Mutating a minibinder against a Hericium alpestre DUF5648 protein

Aromatic and aliphatic side chains lie among hydroxyls, amides and carboxylates at this site on the DUF5648 domain-containing protein of Hericium alpestre. The chemical problem is to displace water from a mixed surface of helices, strands and loops without leaving buried polar groups unpaired. The binder is a helical miniprotein of 70 residues.

The target sequence, possibly one domain of the protein: MKGFPIVFAFIIYITSQSLASPAVKNNVRVFRSNSYMTHYYTIDPSQMETWITSMQGQSQGDTALVFGTLQPLTTPVFAVHNSDADFIYTTSSDEVNTLVAEGWVDLGIYWYAFTAQVCDSVPLYVVDNPTMTDHLYATNSTERDVAISSQGYVDEGIAMYVLPLSD

The starting binder: MLTPAQEAEADRLEREIEDFRRNGAAMSAAEREAFFERRLARLVEINRENPSPRIISLFIDLIAVYNRLQ

Folding the sequences together gives this model.
Amino acid sequence: MKGFPIVFAFIIYITSQSLASPAVKNNVRVFRSNSYMTHYYTIDPSQMETWITSMQGQSQGDTALVFGTLQPLTTPVFAVHNSDADFIYTTSSDEVNTLVAEGWVDLGIYWYAFTAQVCDSVPLYVVDNPTMTDHLYATNSTERDVAISSQGYVDEGIAMYVLPLSD
Amino acid sequence: MLTPAQEAEADRLEREIEDFRRNGAAMSAAEREAFFERRLARLVEINRENPSPRIISLFIDLIAVYNRLQ
């Protein structure tokens, strides 16, 4: 038999396309407060716009790509904040529960990311300045190192794994 | 630092935002928008007068609650 029926080839093609559909990636947007130099992160452009117009601060562009929905190998990333305007983004529900017991407010899931270096992901480093009550998240190791050496931040390791910004 | 009057207003706003979190789904969209805009404007004014991390935290709460109710 020399040829495939058109219907047979069409079914294989449709099945292949369905399995290959890429997940939508979202920019992690960075806001910095003018008054306190503190950093807040979101994938929601409407939330960023509202922060900029309401809290007197600036967008500092994007730092990473993540997912807005659950994807293979990803886990929820929770955001929590406190009355000192500090934010923490964590994959650990145990950490969320501990922080809530300490008076932090659970803001829910902000995005989905990895807990290990898979799928060409890179570390998202976290550093903490207890004096400024600020957590800074960055994929750029030079930015992390400058924060530690010159800006009063303490290294807190890797918060999660994320995708680098698109070329 | 917030003044005592501003602290009292922040206390009231905090309670109003919590009530909005619990009950805002029962409001109309127009009522939620009016609530949001009035409280947001007040937080802007307090923050301009005396910047405070507490006011930033109330911004964050109000915006997050409103977004979830949409």

All structures and effects described here are model predictions, untested by experiment. Each candidate is made from the best design so far, called the reference, and compared with it. Mutations are always in the binder.

As for Phe36Ala+Pro53Trp, the binder ends up with worse predicted binding than the starting design. The pair removes an aromatic ring from helix 2 and puts a bulky indole in place of a rigid proline in the following loop. Neither design can be placed reliably on the target, so contacts cannot explain the difference.

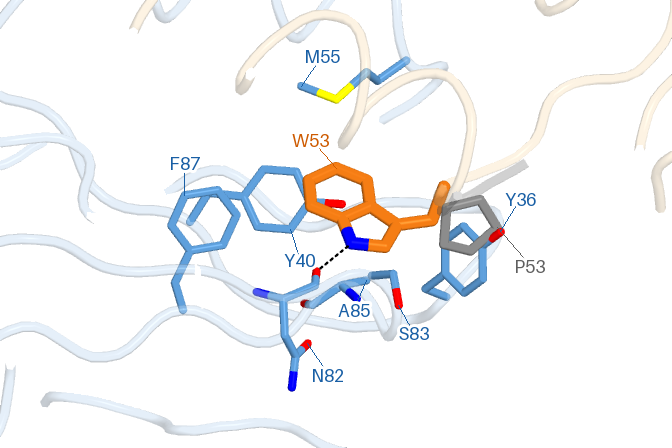
Pro53Trp near target Tyr36, Tyr40, Met55 and Phe87, with the old binder laid onto the new pose, the old side chain gray, the new one orange and target residues blue. Throughout, dashed lines are the polar contacts of just the one model drawn; a bond that most other predictions lack is treated as absent in the text.

The predicted effect of Arg54Asp+Ile60Leu on binding is negative. Both lie in helix 3, where one reverses a charge and the other moves the branch point of a hydrophobic side chain. The binding mode stays uncertain, and neither mutation can be blamed alone.

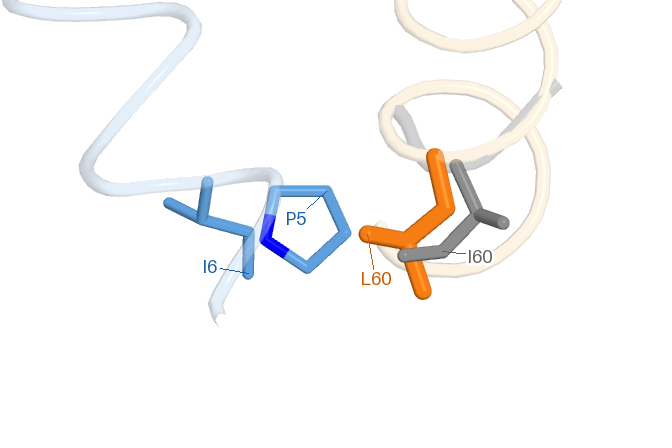
Ile60Leu beside target Pro5 and Ile6, with the old binder superimposed on the new pose.

With Asn47Ala in place, the binder is expected to bind worse. The mutation trims an amide side chain in helix 2 to a methyl group, but there is still no dependable complex to interpret. The starting design remains the reference.

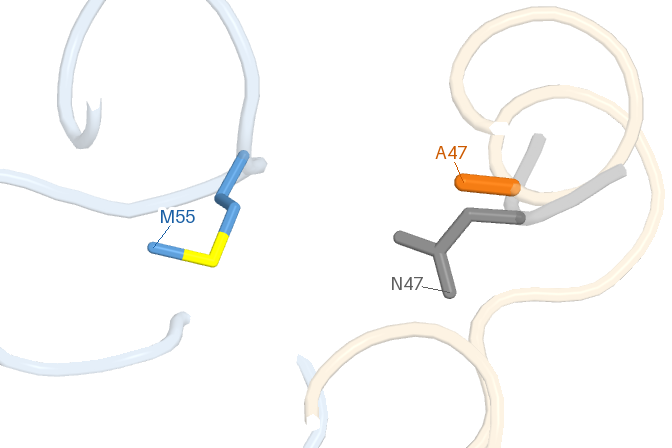
Asn47Ala shown with target Met55.

For Ile56Glu+Asn67Ser, both in helix 3, the computed consequence is a large gain in binding. A defined pose now emerges. Binder Glu56 hydrogen-bonds to target Ser33 and Tyr40 and lies against Tyr36 and Met55, while binder Ser67 only grazes target Asp44. Pairing a carboxylate with hydroxyls may help fix the orientation, although the contributions of the two mutations cannot be separated. This candidate becomes the reference.

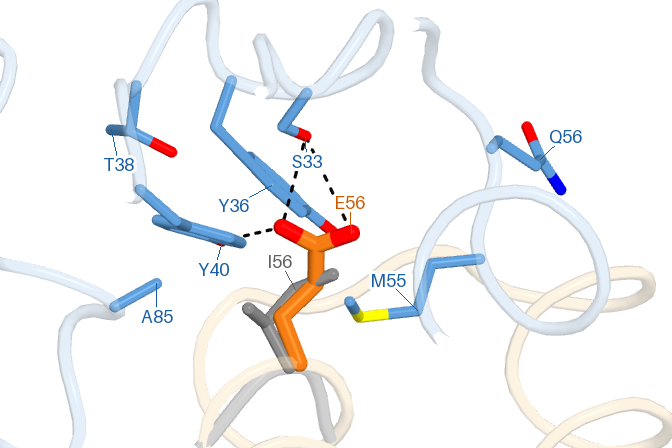
Ile56Glu among target Ser33, Tyr36, Tyr40 and Met55.

As for Leu40Tyr+Ser52Val, modelled binding ends up far worse. Position 40 in helix 2 still rests on target Ser54, and loop position 52 keeps its backbone hydrogen bond to target Tyr36. Binder Val44 loses target Ser54, while binder Ser57 gains a bond to the target's Asn82 backbone and binder Arg68 reaches target Leu107. The larger ring may displace helix 2, but the valine could also be responsible.

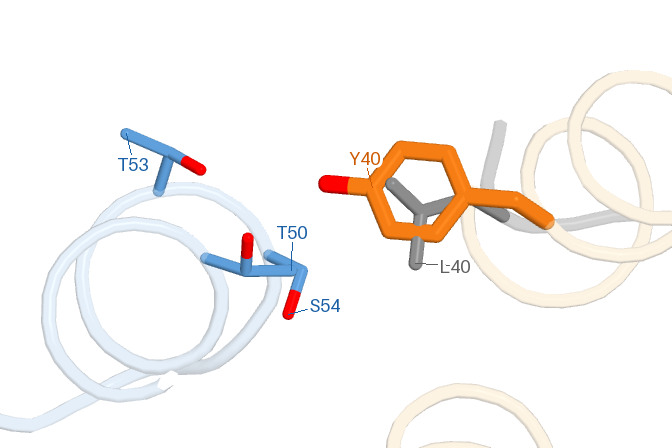
Leu40Tyr opposite target Thr50, Thr53 and Ser54.

The effect of Asp61Tyr on predicted binding is positive. This helix 3 position gives up a hydrogen bond to target His81 and packs against target Val105, and binder Ala64 settles onto target Leu107. An aromatic ring probably suits these nonpolar strand residues better than a carboxylate, which is costly to take out of water. Tyr61 is carried forward.

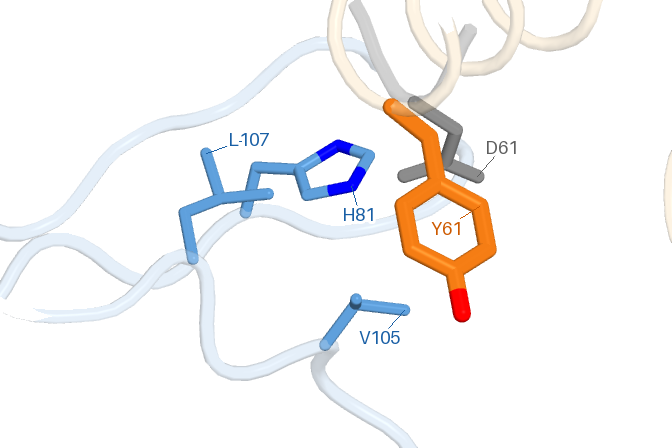
Asp61Tyr with target His81, Val105 and Leu107.

With Phe36Leu in helix 2, the binder is predicted to bind far worse. The phenylalanine only brushes target Thr50, and leucine makes no lasting contact. Further away, binder Ile60 loses its packing on target Trp51, and binder Ser67 loses a hydrogen bond to target Asp44. These indirect losses suggest that the ring helps hold helix 3 in position.

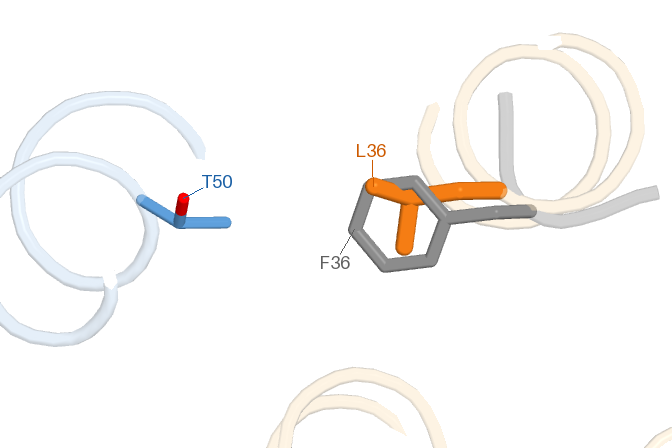
Phe36Leu near target Thr50.

Pro51Ser+Glu56Leu brings a gain in computed binding. Where the loop proline scarcely meets target Tyr36, Ser51 hydrogen-bonds to it through both backbone and side chain. Leu56 gives up the bond to target Ser33 and packs among Tyr36, Met55 and Ala85, a setting that may favor a nonpolar group. Binder Arg54 loses its backbone bond to target Ser83, and binder Ile60 leaves target Trp51 and Met55. The gain belongs to the pair, and both enter the reference.

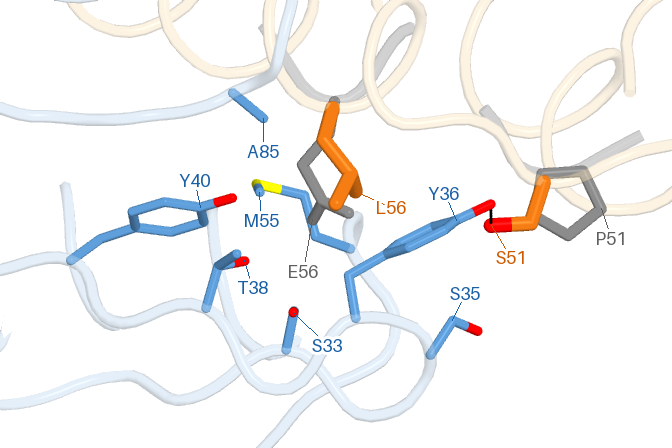
Pro51Ser+Glu56Leu with target Ser33, Ser35, Tyr36, Met55 and Ala85.

As for Leu56Arg, the binder ends up far worse in predicted binding. The leucine's contacts with target Tyr36, Met55 and Ala85 give way to a complex with no reliable geometry. A long, positively charged side chain is probably hard to accommodate in that space.

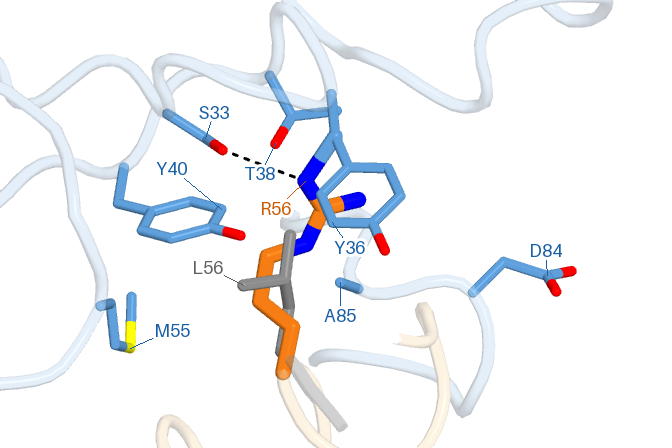
Leu56Arg amid target Tyr36, Tyr40, Met55, Asp84 and Ala85.

The modelled effect of Ala64Glu on binding is strongly negative. The alanine on helix 3 sits against target Leu107, and with glutamate the binder no longer has a well-defined position. The likely difficulty is added bulk and charge where a methyl group meets a hydrophobic surface.

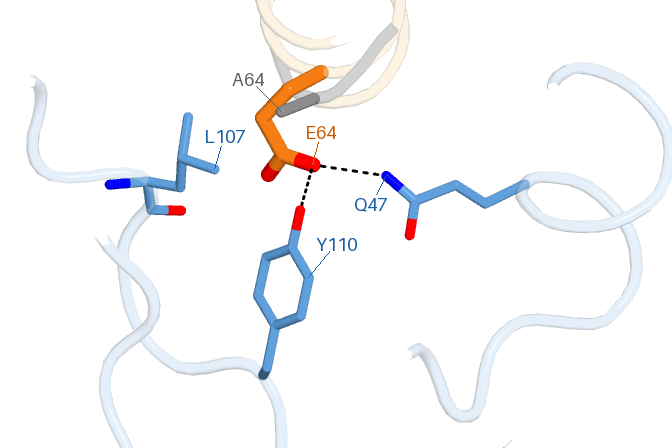
Ala64Glu beside target Gln47, Leu107 and Tyr110.

With Ser57Thr in helix 3, the binder is expected to bind worse. Serine lies against target Ser83 and Ala85, and threonine extends this to His81 and Asn82. Binder Ile60 regains target Trp51 and Met55, while binder Ser51 loses its hydrogen bond to target Tyr36. The extra methyl may shift the binder, but the contacts do not clearly explain the decline.

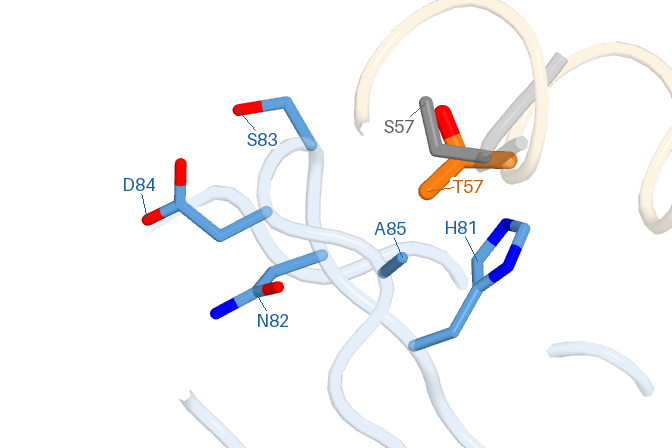
Ser57Thr along the target segment from His81 to Ala85.

For Ile63Val, the predicted consequence is a large loss of binding. Isoleucine reaches from helix 3 across Gln47, Thr50 and Trp51 on a target helix, whereas valine, one carbon smaller, keeps only Gln47. Binder Ile60 also loses target His81. New bonds from binder Ser57 to the target backbone at Asn82 and Ala85 do not compensate, nor does binder Phe59 meeting target Trp51. The isoleucine's reach appears to matter.

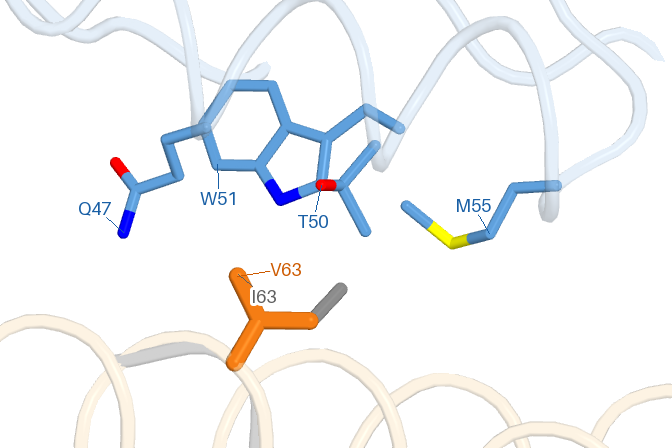
Ile63Val facing target Gln47, Thr50, Trp51 and Met55.

As for Leu40Arg, computed binding ends up much worse. Either side chain rests on target Ser54, and binder Phe36 even gains packing against target Thr50, so the contacts leave the result unexplained. One possibility is the cost of partly burying a charge where leucine fits.

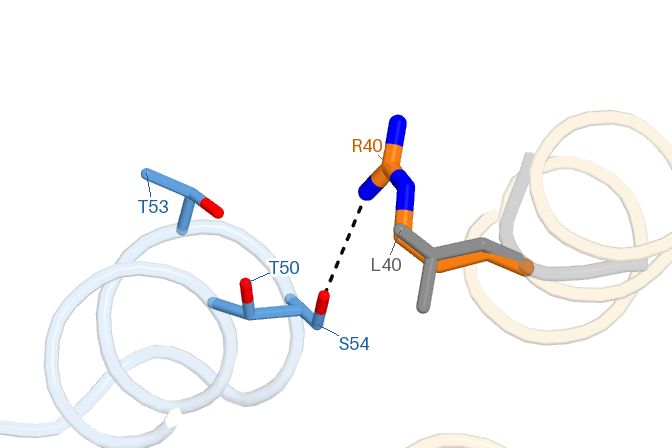
Leu40Arg opposite target Thr50, Thr53 and Ser54.

The effect of Leu56Gln on predicted binding is strongly negative. Glutamine retains target Tyr36 and Met55 but loses Ala85, and its amide finds no hydrogen-bond partner on the target. Together with the arginine result, this points to a preference for leucine's nonpolar surface. Shape or context probably matters too, since the starting design has isoleucine here and lacks a settled pose.

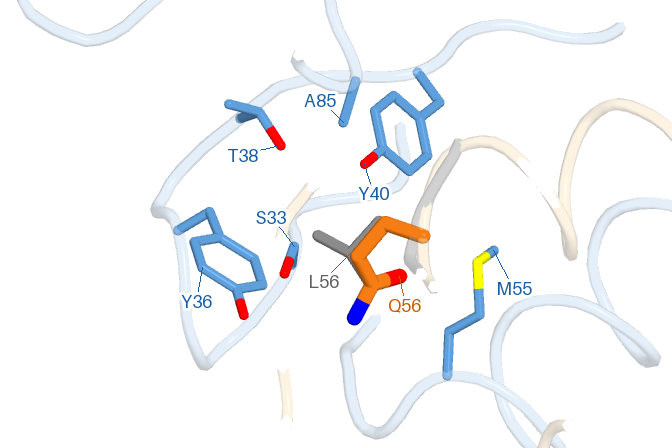
Leu56Gln among target Tyr36, Tyr40, Met55 and Ala85.

With Pro53Lys in the loop, the binder is predicted to bind better. Lysine preserves the proline's packing against target Tyr36 and Asp84, and adds hydrogen bonds to Thr133 and to the backbone of Asp84 and Met132. Its methylene chain seems to stand in for the ring while carrying an ammonium group out to oxygen acceptors. This candidate becomes the reference.

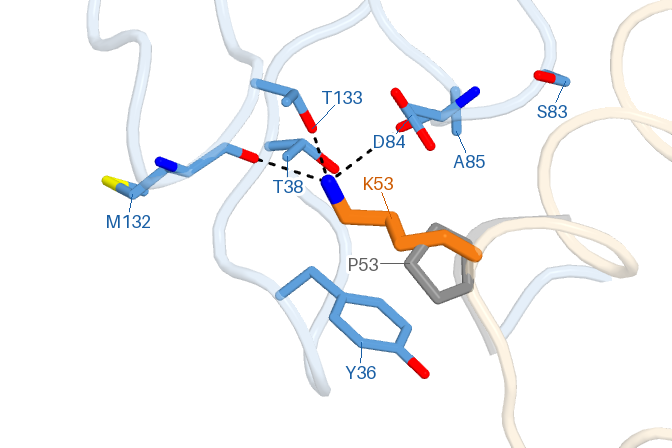
Pro53Lys with target Tyr36, Asp84, Met132 and Thr133.

Ser51Met makes essentially no difference to modelled binding. The loop residue trades a hydrogen bond to target Tyr36 for packing against target Ser35. The two interactions may be of similar value, or neither may contribute much. The reference keeps serine.

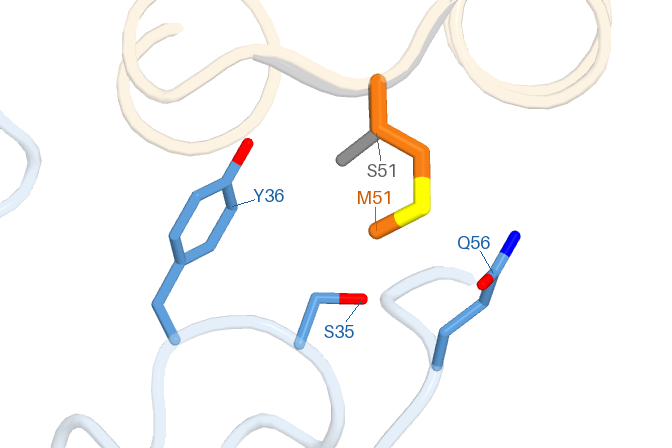
Ser51Met near target Ser35, Tyr36 and Gln56.

As for Arg54Gln+Ile60Tyr, the binder ends up with far worse predicted binding. Position 54 only skims target Ser83 in either form. At position 60, tyrosine keeps target Tyr40 and Phe87 but exchanges His81 and Ala85 for Phe31, Trp51 and Met55. Binder Lys53 loses its bond to the target's Asp84 backbone, and binder Leu56 loses target Tyr40. Crowding by the ring is a plausible cause, though the removed charge may also count.

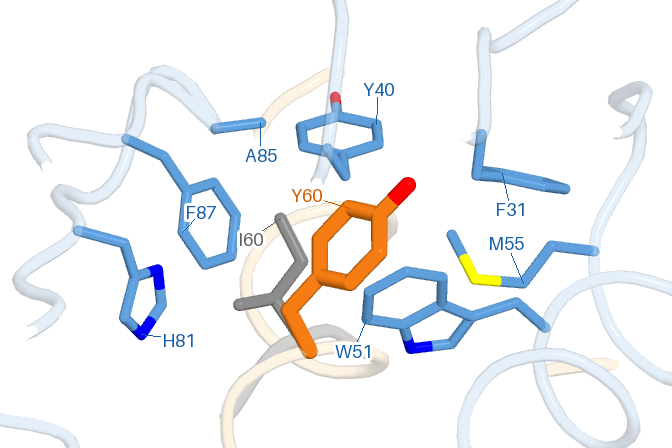
Ile60Tyr among target Phe31, Tyr40, Trp51, His81 and Phe87.

The computed effect of Lys53Gln on binding is strongly negative. Glutamine still bonds to target Thr133 and the Met132 backbone, but loses both packing and hydrogen bonding at Asp84. New bonds from its own backbone to target Tyr36, and from binder Ser57 to the target's Ser83 backbone, do not make up the difference. This suggests that lysine's length and positive charge near the aspartate are important.

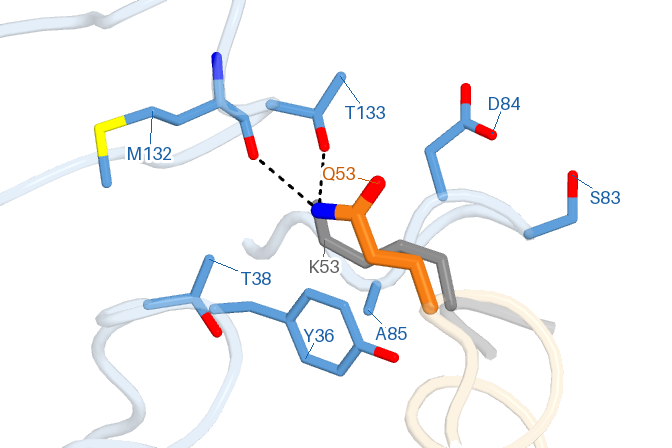
Lys53Gln with target Tyr36, Asp84, Met132 and Thr133.

With Leu40Thr in place, the binder is expected to bind worse. The shorter side chain hardly reaches target Ser54, and binder Val44 loses that residue as well. Binder Phe36 picks up target Thr50 and binder Ile60 picks up target Met55, but helix 2 appears to fit less closely without the leucine. The reference is unchanged.

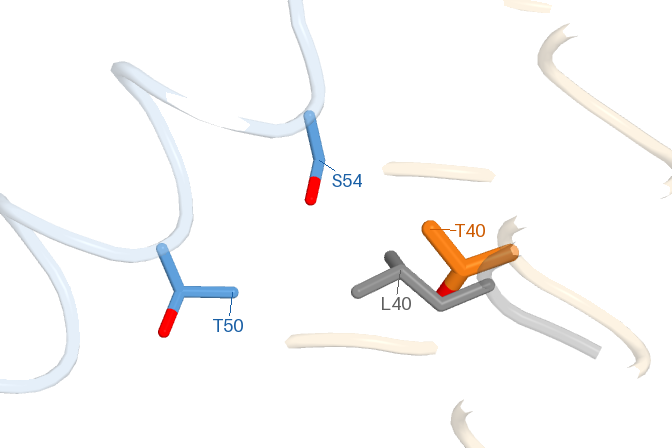
Leu40Thr beside target Thr50 and Ser54.

The best design overall is Pro51Ser+Pro53Lys+Ile56Leu+Asp61Tyr+Asn67Ser. It has a confidently modelled interface and is predicted to bind far better than the starting binder.

Its sequence: MLTPAQEAEADRLEREIEDFRRNGAAMSAAEREAFFERRLARLVEINRENSSKRILSLFIYLIAVYSRLQ

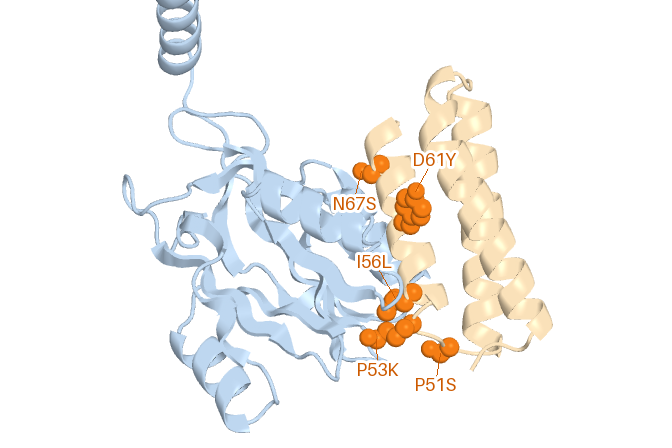
The whole final complex, with the target pale blue, the binder pale orange and side chains that differ from the start as orange spheres.

The predictions favor a closely fitted, mostly nonpolar face on binder helix 3. Leu56 sits among target Tyr36, Tyr40, Met55 and Ala85, and Ile60 meets target Tyr40, His81, Ala85 and Phe87. Binder Ile63 spans target Gln47, Thr50, Trp51 and Met55, with binder Phe59 alongside on target Ser54 and Met55. Toward the target's strands, tyrosine is preferred to aspartate at binder position 61, against target His81 and Val105. Small side chains suit binder positions 57 and 64, where serine and alanine fare better than the replacements tried.

Around that face, the predictions favor lysine at binder position 53, reaching target Asp84, Met132 and Thr133, while position 51 accepts serine or methionine. On helix 2 they favor Leu40, which joins Val44 against target Ser54, and Phe36, despite its slight direct contact. The changes to avoid are arginine or glutamine at 56, glutamate at 64, glutamine at 53, arginine or threonine at 40, smaller side chains at 36 and 63, and probably a large ring at 60. Added contacts alone are a poor guide, since several candidates gain them and still lose predicted affinity.